Engineer: The target is the bacterial large ribosomal subunit protein uL24: MAQNKLHVKKGDMVVVISGKDKGKKGRVLQAFPKEGKVIVEGVNVVTKHRKATRPQKPGGIIHQEAPIHSSKVMLYCENCGRGVRYGIKILENGEKVRYCKRCNETL
The starting minibinder is: QSLEERVFEEVRAELRERFSEEEMREGWRAFNEATGGGADDEEDAAIMRAQLREYIKDFVEEKRRERQ

A model of the two together, with the target as the first chain:
């Protein structure tokens, strides 16, 4: 459980660094630490054929984000405008925050 | 040997049956340019290793398609 930590988490802004969606930026919608995967908004969007299963919801073509390996993304630094590596620093109140190793801004 | 160089050597050994030495070195160079390089400790190196593995596979496959 805790040993399956990912370098990004739900809500993080990330950029894709490899694969077909390379260069895309988006928020992490869901993280799967056990599988090492994430779902990122606007990334790995697949087309599915949904059967009509409800009276008010006819079937059709839907688009949804599918999981990708977390190794394909980096945390995005707004200040640098790119994917960056981050470090951890402890504030005076004991709170841990991530910081951009390129520009030192809190992430 | 730096942590990042060790990471490259590990990934190179893992992928040696799939990609040539030149392809691996070219991918390594591109990765460092794209990501800023460097690893400060073992946890950071582990993240970098996974990122590098996927990056090189993608990079080399893209370069092979461009040659065709």
């Amino acid at each position: 459980m805790a040993q399956n930590k990912l370098h990004v988490k739900k809500g993080d802004m990330v950029v894709v660094i490899s694969g077909k969606d390379k260069g895309k930026k988006g928020r992490v919608l869901q993280a799967f630490p056990k599988e090492g995967k994430v779902i990122v908004e606007g990334v790995n969007v697949v087309t599915k054929h949904r059967k009509a299963t409800r009276p008010q919801k006819p079937g059709g073509i839907i688009h949804q984000e599918a999981p990708i390996h977390s190794s394909k993304v980096m945390l995005y630094c707004e200040n640098c405008g790119r994917g960056v590596r981050y470090g951890i620093k402890i504030l005076e109140n004991g709170e841990k925050v991530r910081y951009c190793k390129r520009c030192n801004e809190t992430l | 040997q730096s942590l990042e160089e060790r990471v490259f050597e590990e990934v190179r050994a893992e992928l040696r049956e799939r990609f040539s030495e030149e392809e691996m070195r070219e991918g390594w160079r591109a990765f460092n340019e794209a990501t800023g390089g460097g690893a400060d400790d073992e946890e950071d190196a582990a993240i970098m290793r996974a990122q590098l593995r996927e990056y090189i596979k993608d990079f080399v496959e893209e370069k092979r398609r461009e040659r065709q």

Analyst: Every structure and every effect on binding here comes from computation rather than measurement.

Engineer: What happens with D40P and Q51R in the binder?

Analyst: This variant is expected to be a much weaker binder. Originally, Asp40 in the binder's loop forms a salt bridge with target Lys101, while Gln51 on helix 3 rests against target Ile17 and Ser71 and hydrogen-bonds to the Val73 backbone. The variant has no reliable bound model, and the two swaps' effects cannot be separated.

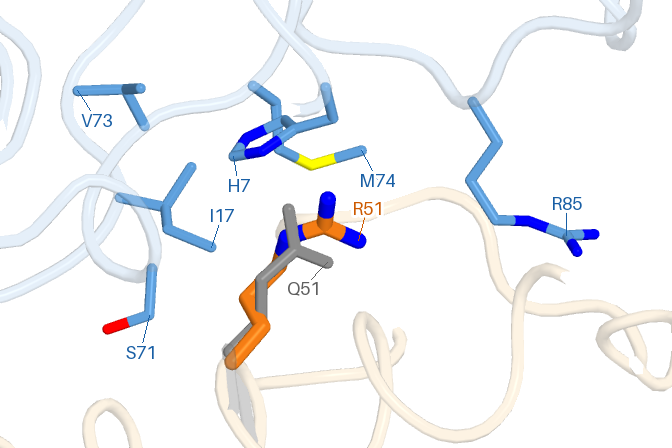
Q51R is shown with the old side chain gray, the new one orange, and target residues including Ile17, Ser71 and Val73 blue. The close-ups each come from a single predicted structure, whose polar contacts are dashed; some don't hold up in repeat predictions, and the text doesn't count them.

Engineer: And Q51W alone?

Analyst: Again the expectation is a much weaker binder, with no trustworthy placement on the target. Tryptophan probably cannot reproduce glutamine's fit and its hydrogen bond to the target backbone.

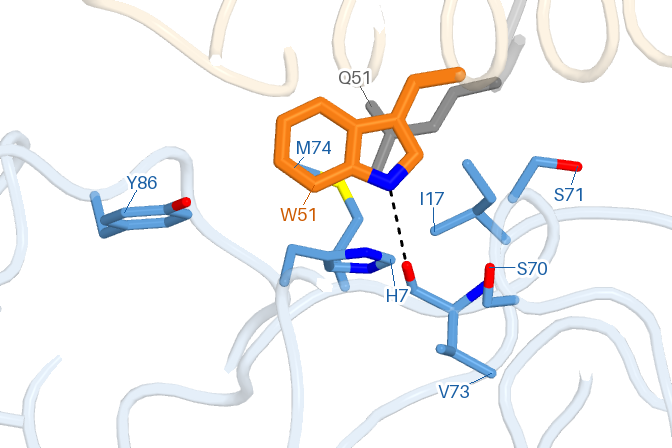
Q51W is shown with target residues including His7, Ile17, Ser71 and Val73.

Engineer: What about D44N with Y55E, both on helix 3?

Analyst: That is expected to be a weaker binder. Position 44 trades salt bridges with target Arg85 and Lys101 for contact with Arg85 and a hydrogen bond to the Tyr86 backbone. Position 55 gains a salt bridge to target Lys22 but leaves Ile17. The new contacts, including several elsewhere, apparently fail to cover the losses.

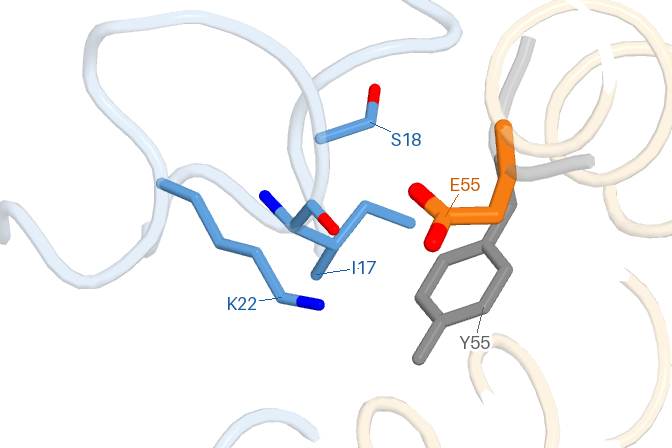
Y55E is shown with target Ile17, Ser18 and Lys22.

Engineer: How does W28F on helix 2 fare?

Analyst: It is expected to be a stronger binder and becomes the current lead. Neither ring makes a lasting contact with the target, so the contacts do not explain the gain.

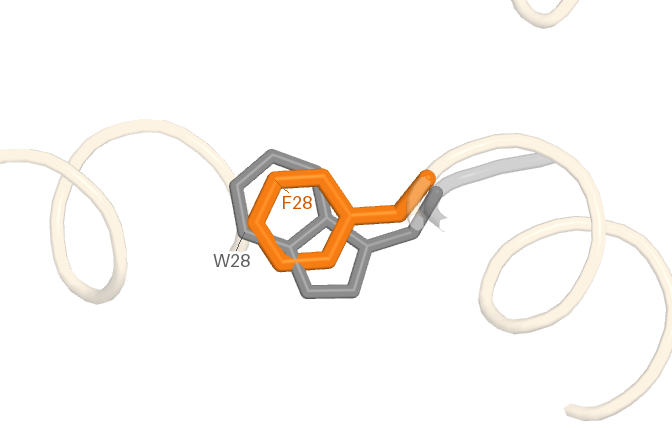
W28F is shown with no target residue close enough to draw.

Engineer: And A34V, on the same helix?

Analyst: A stronger binder is expected, and the swap is carried forward. Valine keeps the backbone hydrogen bond to target Arg82 and also reaches Ile17, probably burying more of that hydrophobic side chain.

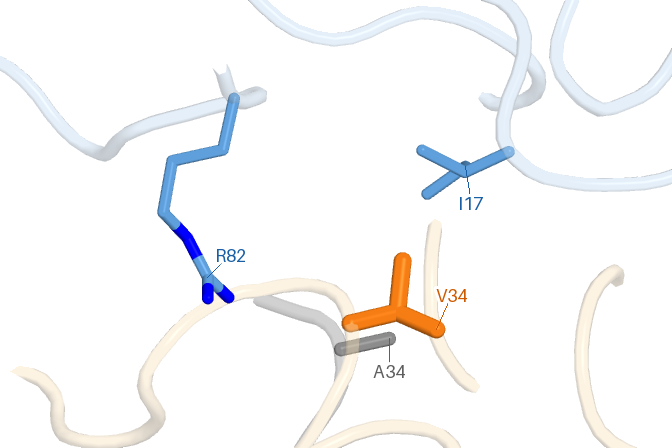
A34V is shown with target Ile17 and Arg82.

Engineer: What do E54H and Y55W do on helix 3?

Analyst: Together they are expected to make a much weaker binder. Binder Glu54 only grazes the target, whereas His54 lies against target His69 and Lys72 and hydrogen-bonds to Ser71. Tryptophan keeps tyrosine's contacts with target Ile17 and Ser18. These contacts leave the drop unexplained.

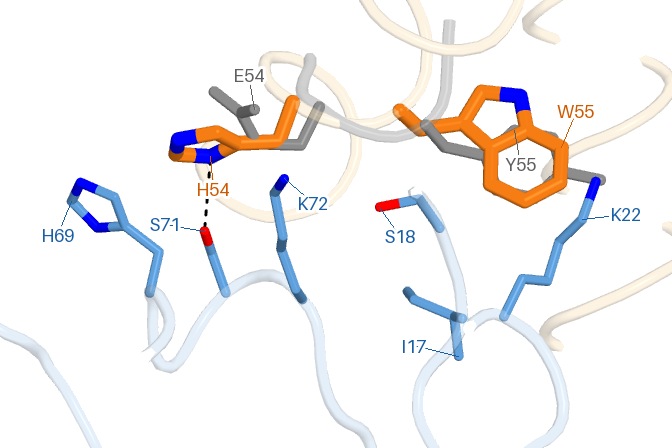
E54H and Y55W are shown with target residues including Ile17, Ser18, His69, Ser71 and Lys72.

Engineer: What about G38E in the loop?

Analyst: It is expected to bind about as well as the current lead, which stays. Either residue hydrogen-bonds to target Arg85 through its backbone, and the added side chain finds no partner.

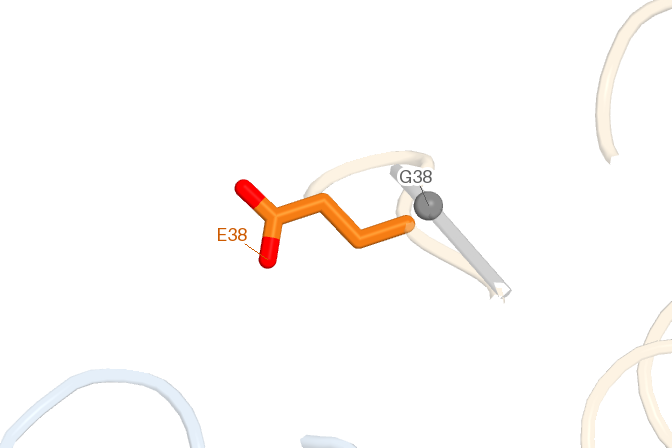
G38E is shown with no target residue near enough to draw.

Engineer: And F31Q on helix 2?

Analyst: Expect a much weaker binder. Phenylalanine only brushes target Ile17 and Arg85, and glutamine holds no stable contact. So small a contact loss suggests the ring may also support the binder's own fold.

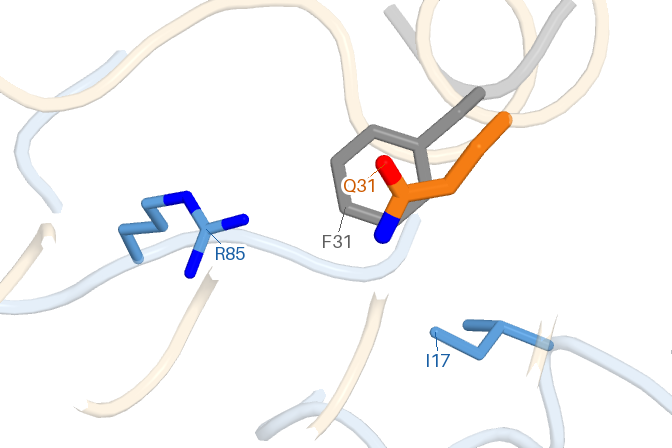
F31Q is shown with target Ile17 and Arg85.

Engineer: How about V34Q with E54Q?

Analyst: Expected binding is about unchanged, so neither is kept. Binder Gln34 retains valine's contacts and adds hydrogen bonds to target Lys22 and the Ile17 backbone, while binder Gln54 settles against target Lys72. The cost of removing water from polar groups may offset the extra bonds.

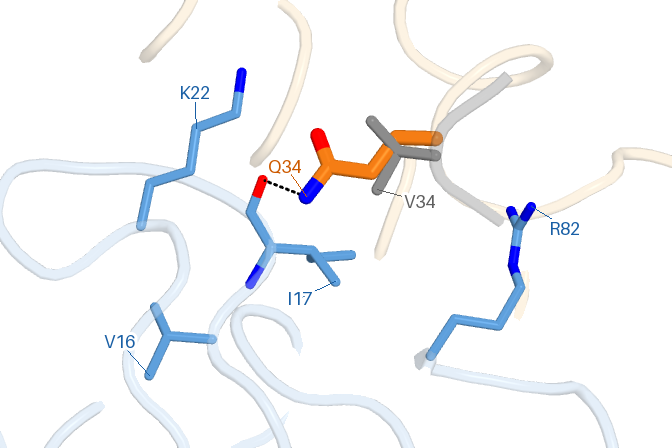
V34Q is shown with target Val16, Ile17, Lys22 and Arg82.

Engineer: What does D44E do?

Analyst: It is expected to give a stronger binder and joins the current lead. Before the swap, binder Asp44 pairs only with target Lys101. Glutamate forms salt bridges with both Lys101 and Arg85 and lies against the latter, plausibly because it reaches one carbon farther. Meanwhile, a backbone bond to target Arg85 shifts from binder Gly38 to Gly37.

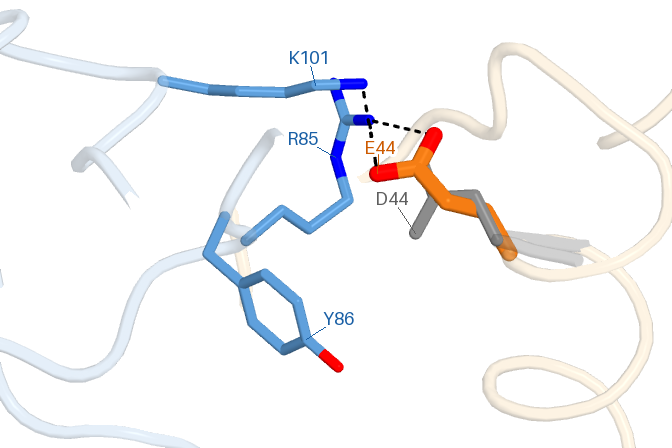
D44E is shown with target Arg85, Tyr86 and Lys101.

Engineer: And E4Y on helix 1, with F28W restoring the tryptophan?

Analyst: The pair is expected to yield a stronger binder, and both are kept. Neither position steadily touches the target, before or after. Elsewhere, binder Gly38, Glu54 and Asp58 gain contacts with target Arg85, His69 and Ser18 respectively, while other contacts disappear. Phenylalanine was favored earlier, but this trial isolates neither swap, and the cause is unclear.

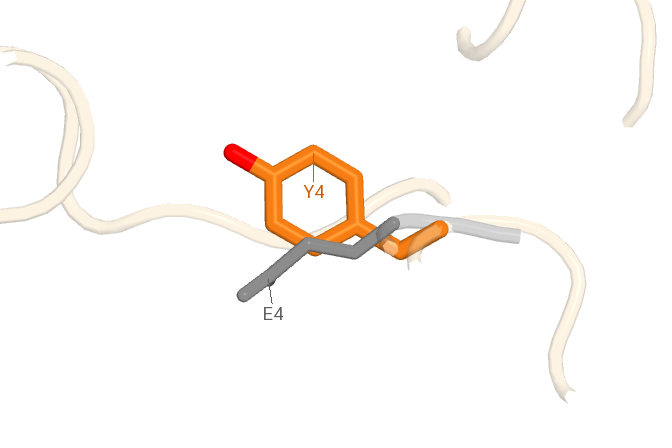
E4Y is shown with no target residue within drawing range.

Engineer: What about A39E in the loop?

Analyst: That is expected to be a much weaker binder. Alanine skims target Arg85, while glutamate leans on target Lys101. Binder Asp40 loses its salt bridges to both, and binder Gly38 loses its backbone bond, so the added acid seems to disturb the loop.

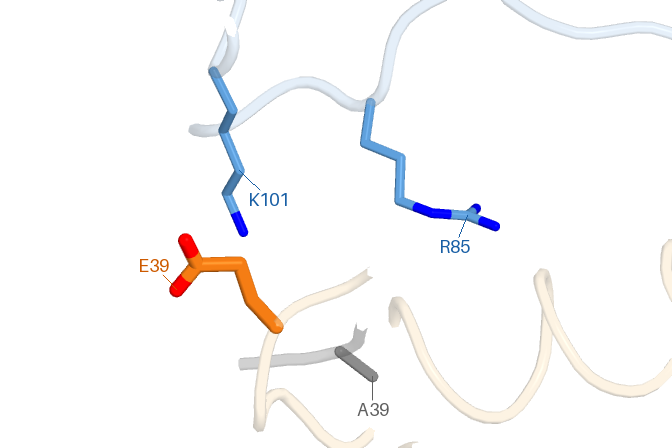
A39E is shown with target Arg85 and Lys101.

Engineer: And A50Y on helix 3?

Analyst: A comparable binder is expected, and the current lead stands. Alanine scarcely reaches target Ser71. Tyrosine spreads over target Met1, His7, His69, Ser70 and Ser71, hydrogen-bonding to Ser70 and the target's Gly36 backbone. The broader contact brings no predicted benefit, for no evident reason.

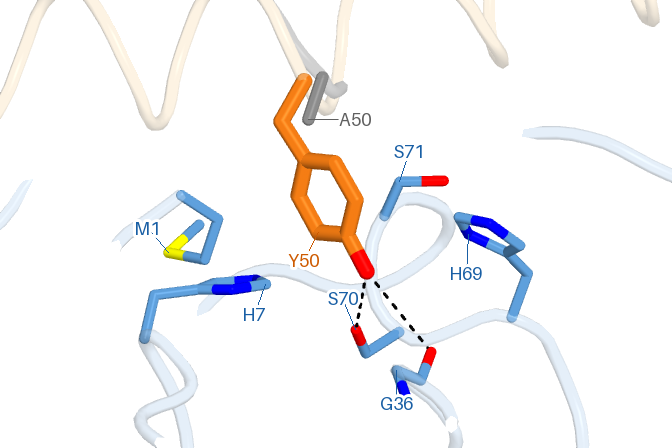
A50Y is shown with target Met1, His7, Gly36, His69, Ser70 and Ser71.

Engineer: How does G38E behave on the current lead?

Analyst: Here it is expected to be a weaker binder. Glutamate keeps the backbone bond to target Arg85 and adds a salt bridge. However, binder Gly37 loses its bond to Arg85, binder Thr35 leaves target Met74, and binder Gln51 loses its bond to target His7. The swap was neutral before, so its cost seems to depend on the surrounding sequence.

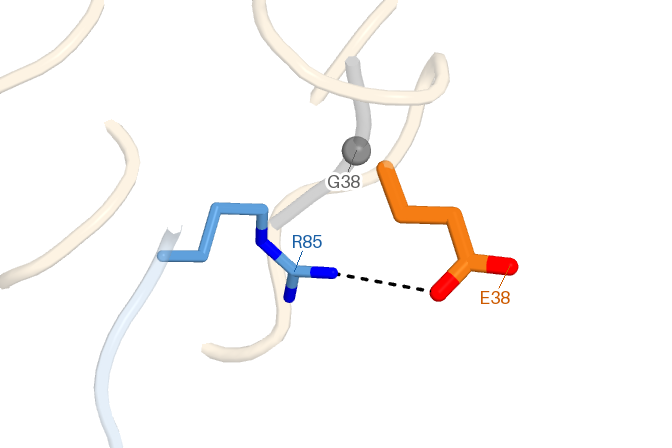
G38E is shown with target Arg85.

Engineer: What about E44N with E54R?

Analyst: The expected result is a much weaker binder. Asparagine again gives up the salt bridges to target Arg85 and Lys101, touching Arg85 and bonding to the Tyr86 backbone instead, and several loop bonds to Arg85 vanish. Binder Arg54 stays against target His69, adding a hydrogen bond to it and contact with Lys72. Losing the acid at 44 is a plausible cause, though asparagine is never tried alone.

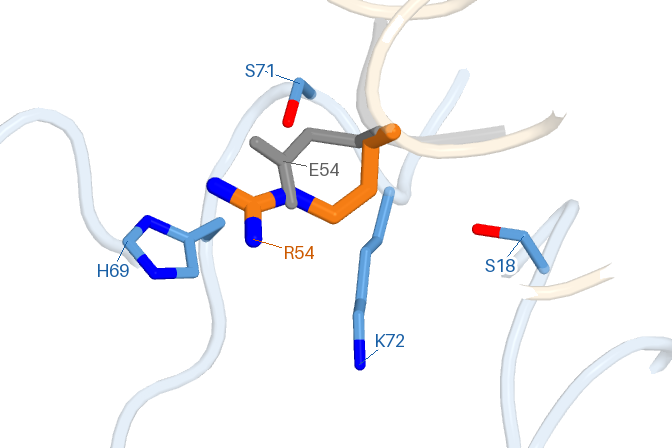
E54R is shown with target Ser18, His69, Ser71 and Lys72.

Engineer: And G37N in the loop?

Analyst: A weaker binder is expected. Glycine's backbone hydrogen bond to target Arg85 dwindles to a glancing contact. Glycine may permit a backbone shape that asparagine adopts less readily.

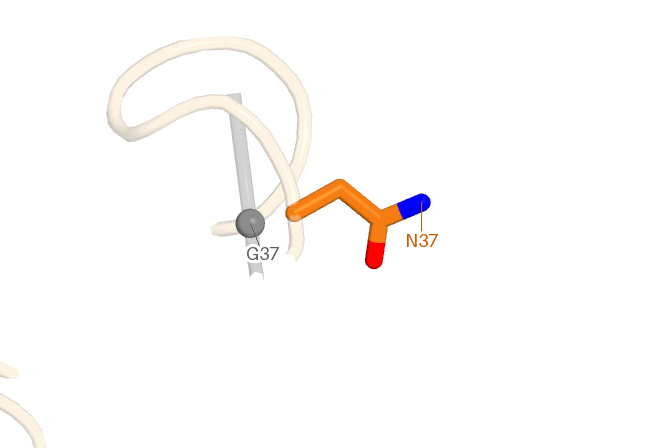
G37N is shown with no target residue close enough to include.

Engineer: What does M48D do on helix 3?

Analyst: It is expected to produce a much weaker binder. Methionine lies against target Arg85. Aspartate forms a salt bridge instead, but binder Gly38, Asp40 and Glu44 all lose their bonds to that arginine. The new acid probably competes with them while removing nonpolar support.

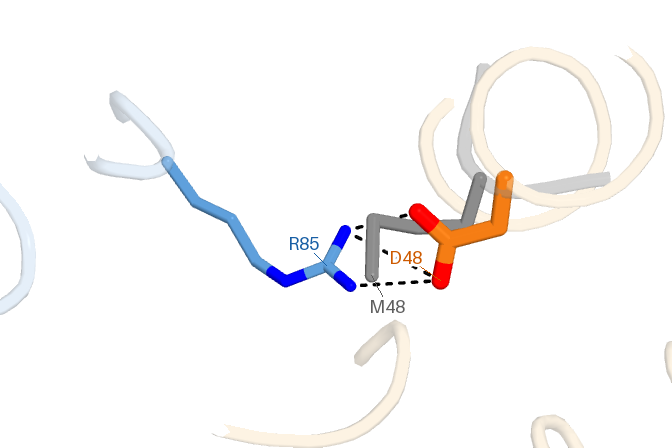
M48D is shown with target Arg85.

Engineer: And E33R on helix 2?

Analyst: It is expected to bind much the same and is not kept. Both side chains only graze target Arg82, which may be why reversing the charge matters little.

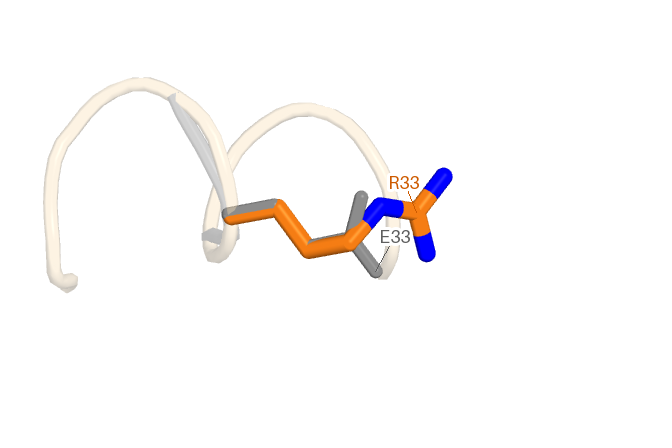
E33R is shown with no target residue near enough to include.

Engineer: Which design ranks highest overall?

Analyst: The current lead, carrying E4Y, A34V and D44E, is expected to be a much stronger binder than the start, and its interface is confidently modelled. Its sequence is: QSLYERVFEEVRAELRERFSEEEMREGWRAFNEVTGGGADDEEEAAIMRAQLREYIKDFVEEKRRERQ

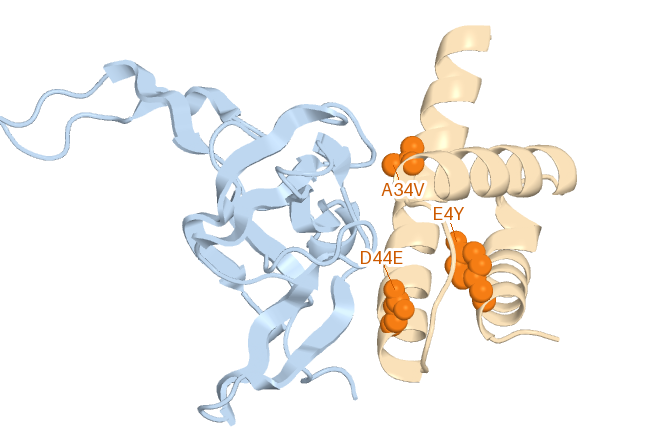
The whole complex is shown with the target pale blue, the binder pale orange, and side chains that differ from the start as orange spheres.

Engineer: What does this target want from a binder?

Analyst: The predictions favor well-placed acids facing target Arg85 and Lys101, supplied by binder Asp40 and Glu44. The backbones of binder Gly37 and Gly38 and the nonpolar Met48 also hold that arginine. Target Ile17 suits hydrophobic cover from binder Val34 and Tyr55, with Phe31 retained nearby, while binder Thr35 meets target Met74 and binder Ile47 meets target His7. Position 51 favors glutamine, which hydrogen-bonds to target His7 and the Val73 backbone. Farther along helix 3, binder Asp58 and Glu62 pair with target Lys72 and Lys22 respectively.

The predictions disfavor extra acids at binder positions 39 and 48, a bulky residue at 51, and replacing Phe31 or the glycines at 37 and 38. Added contacts alone are a poor guide, especially when they displace the existing bonds around target Arg85.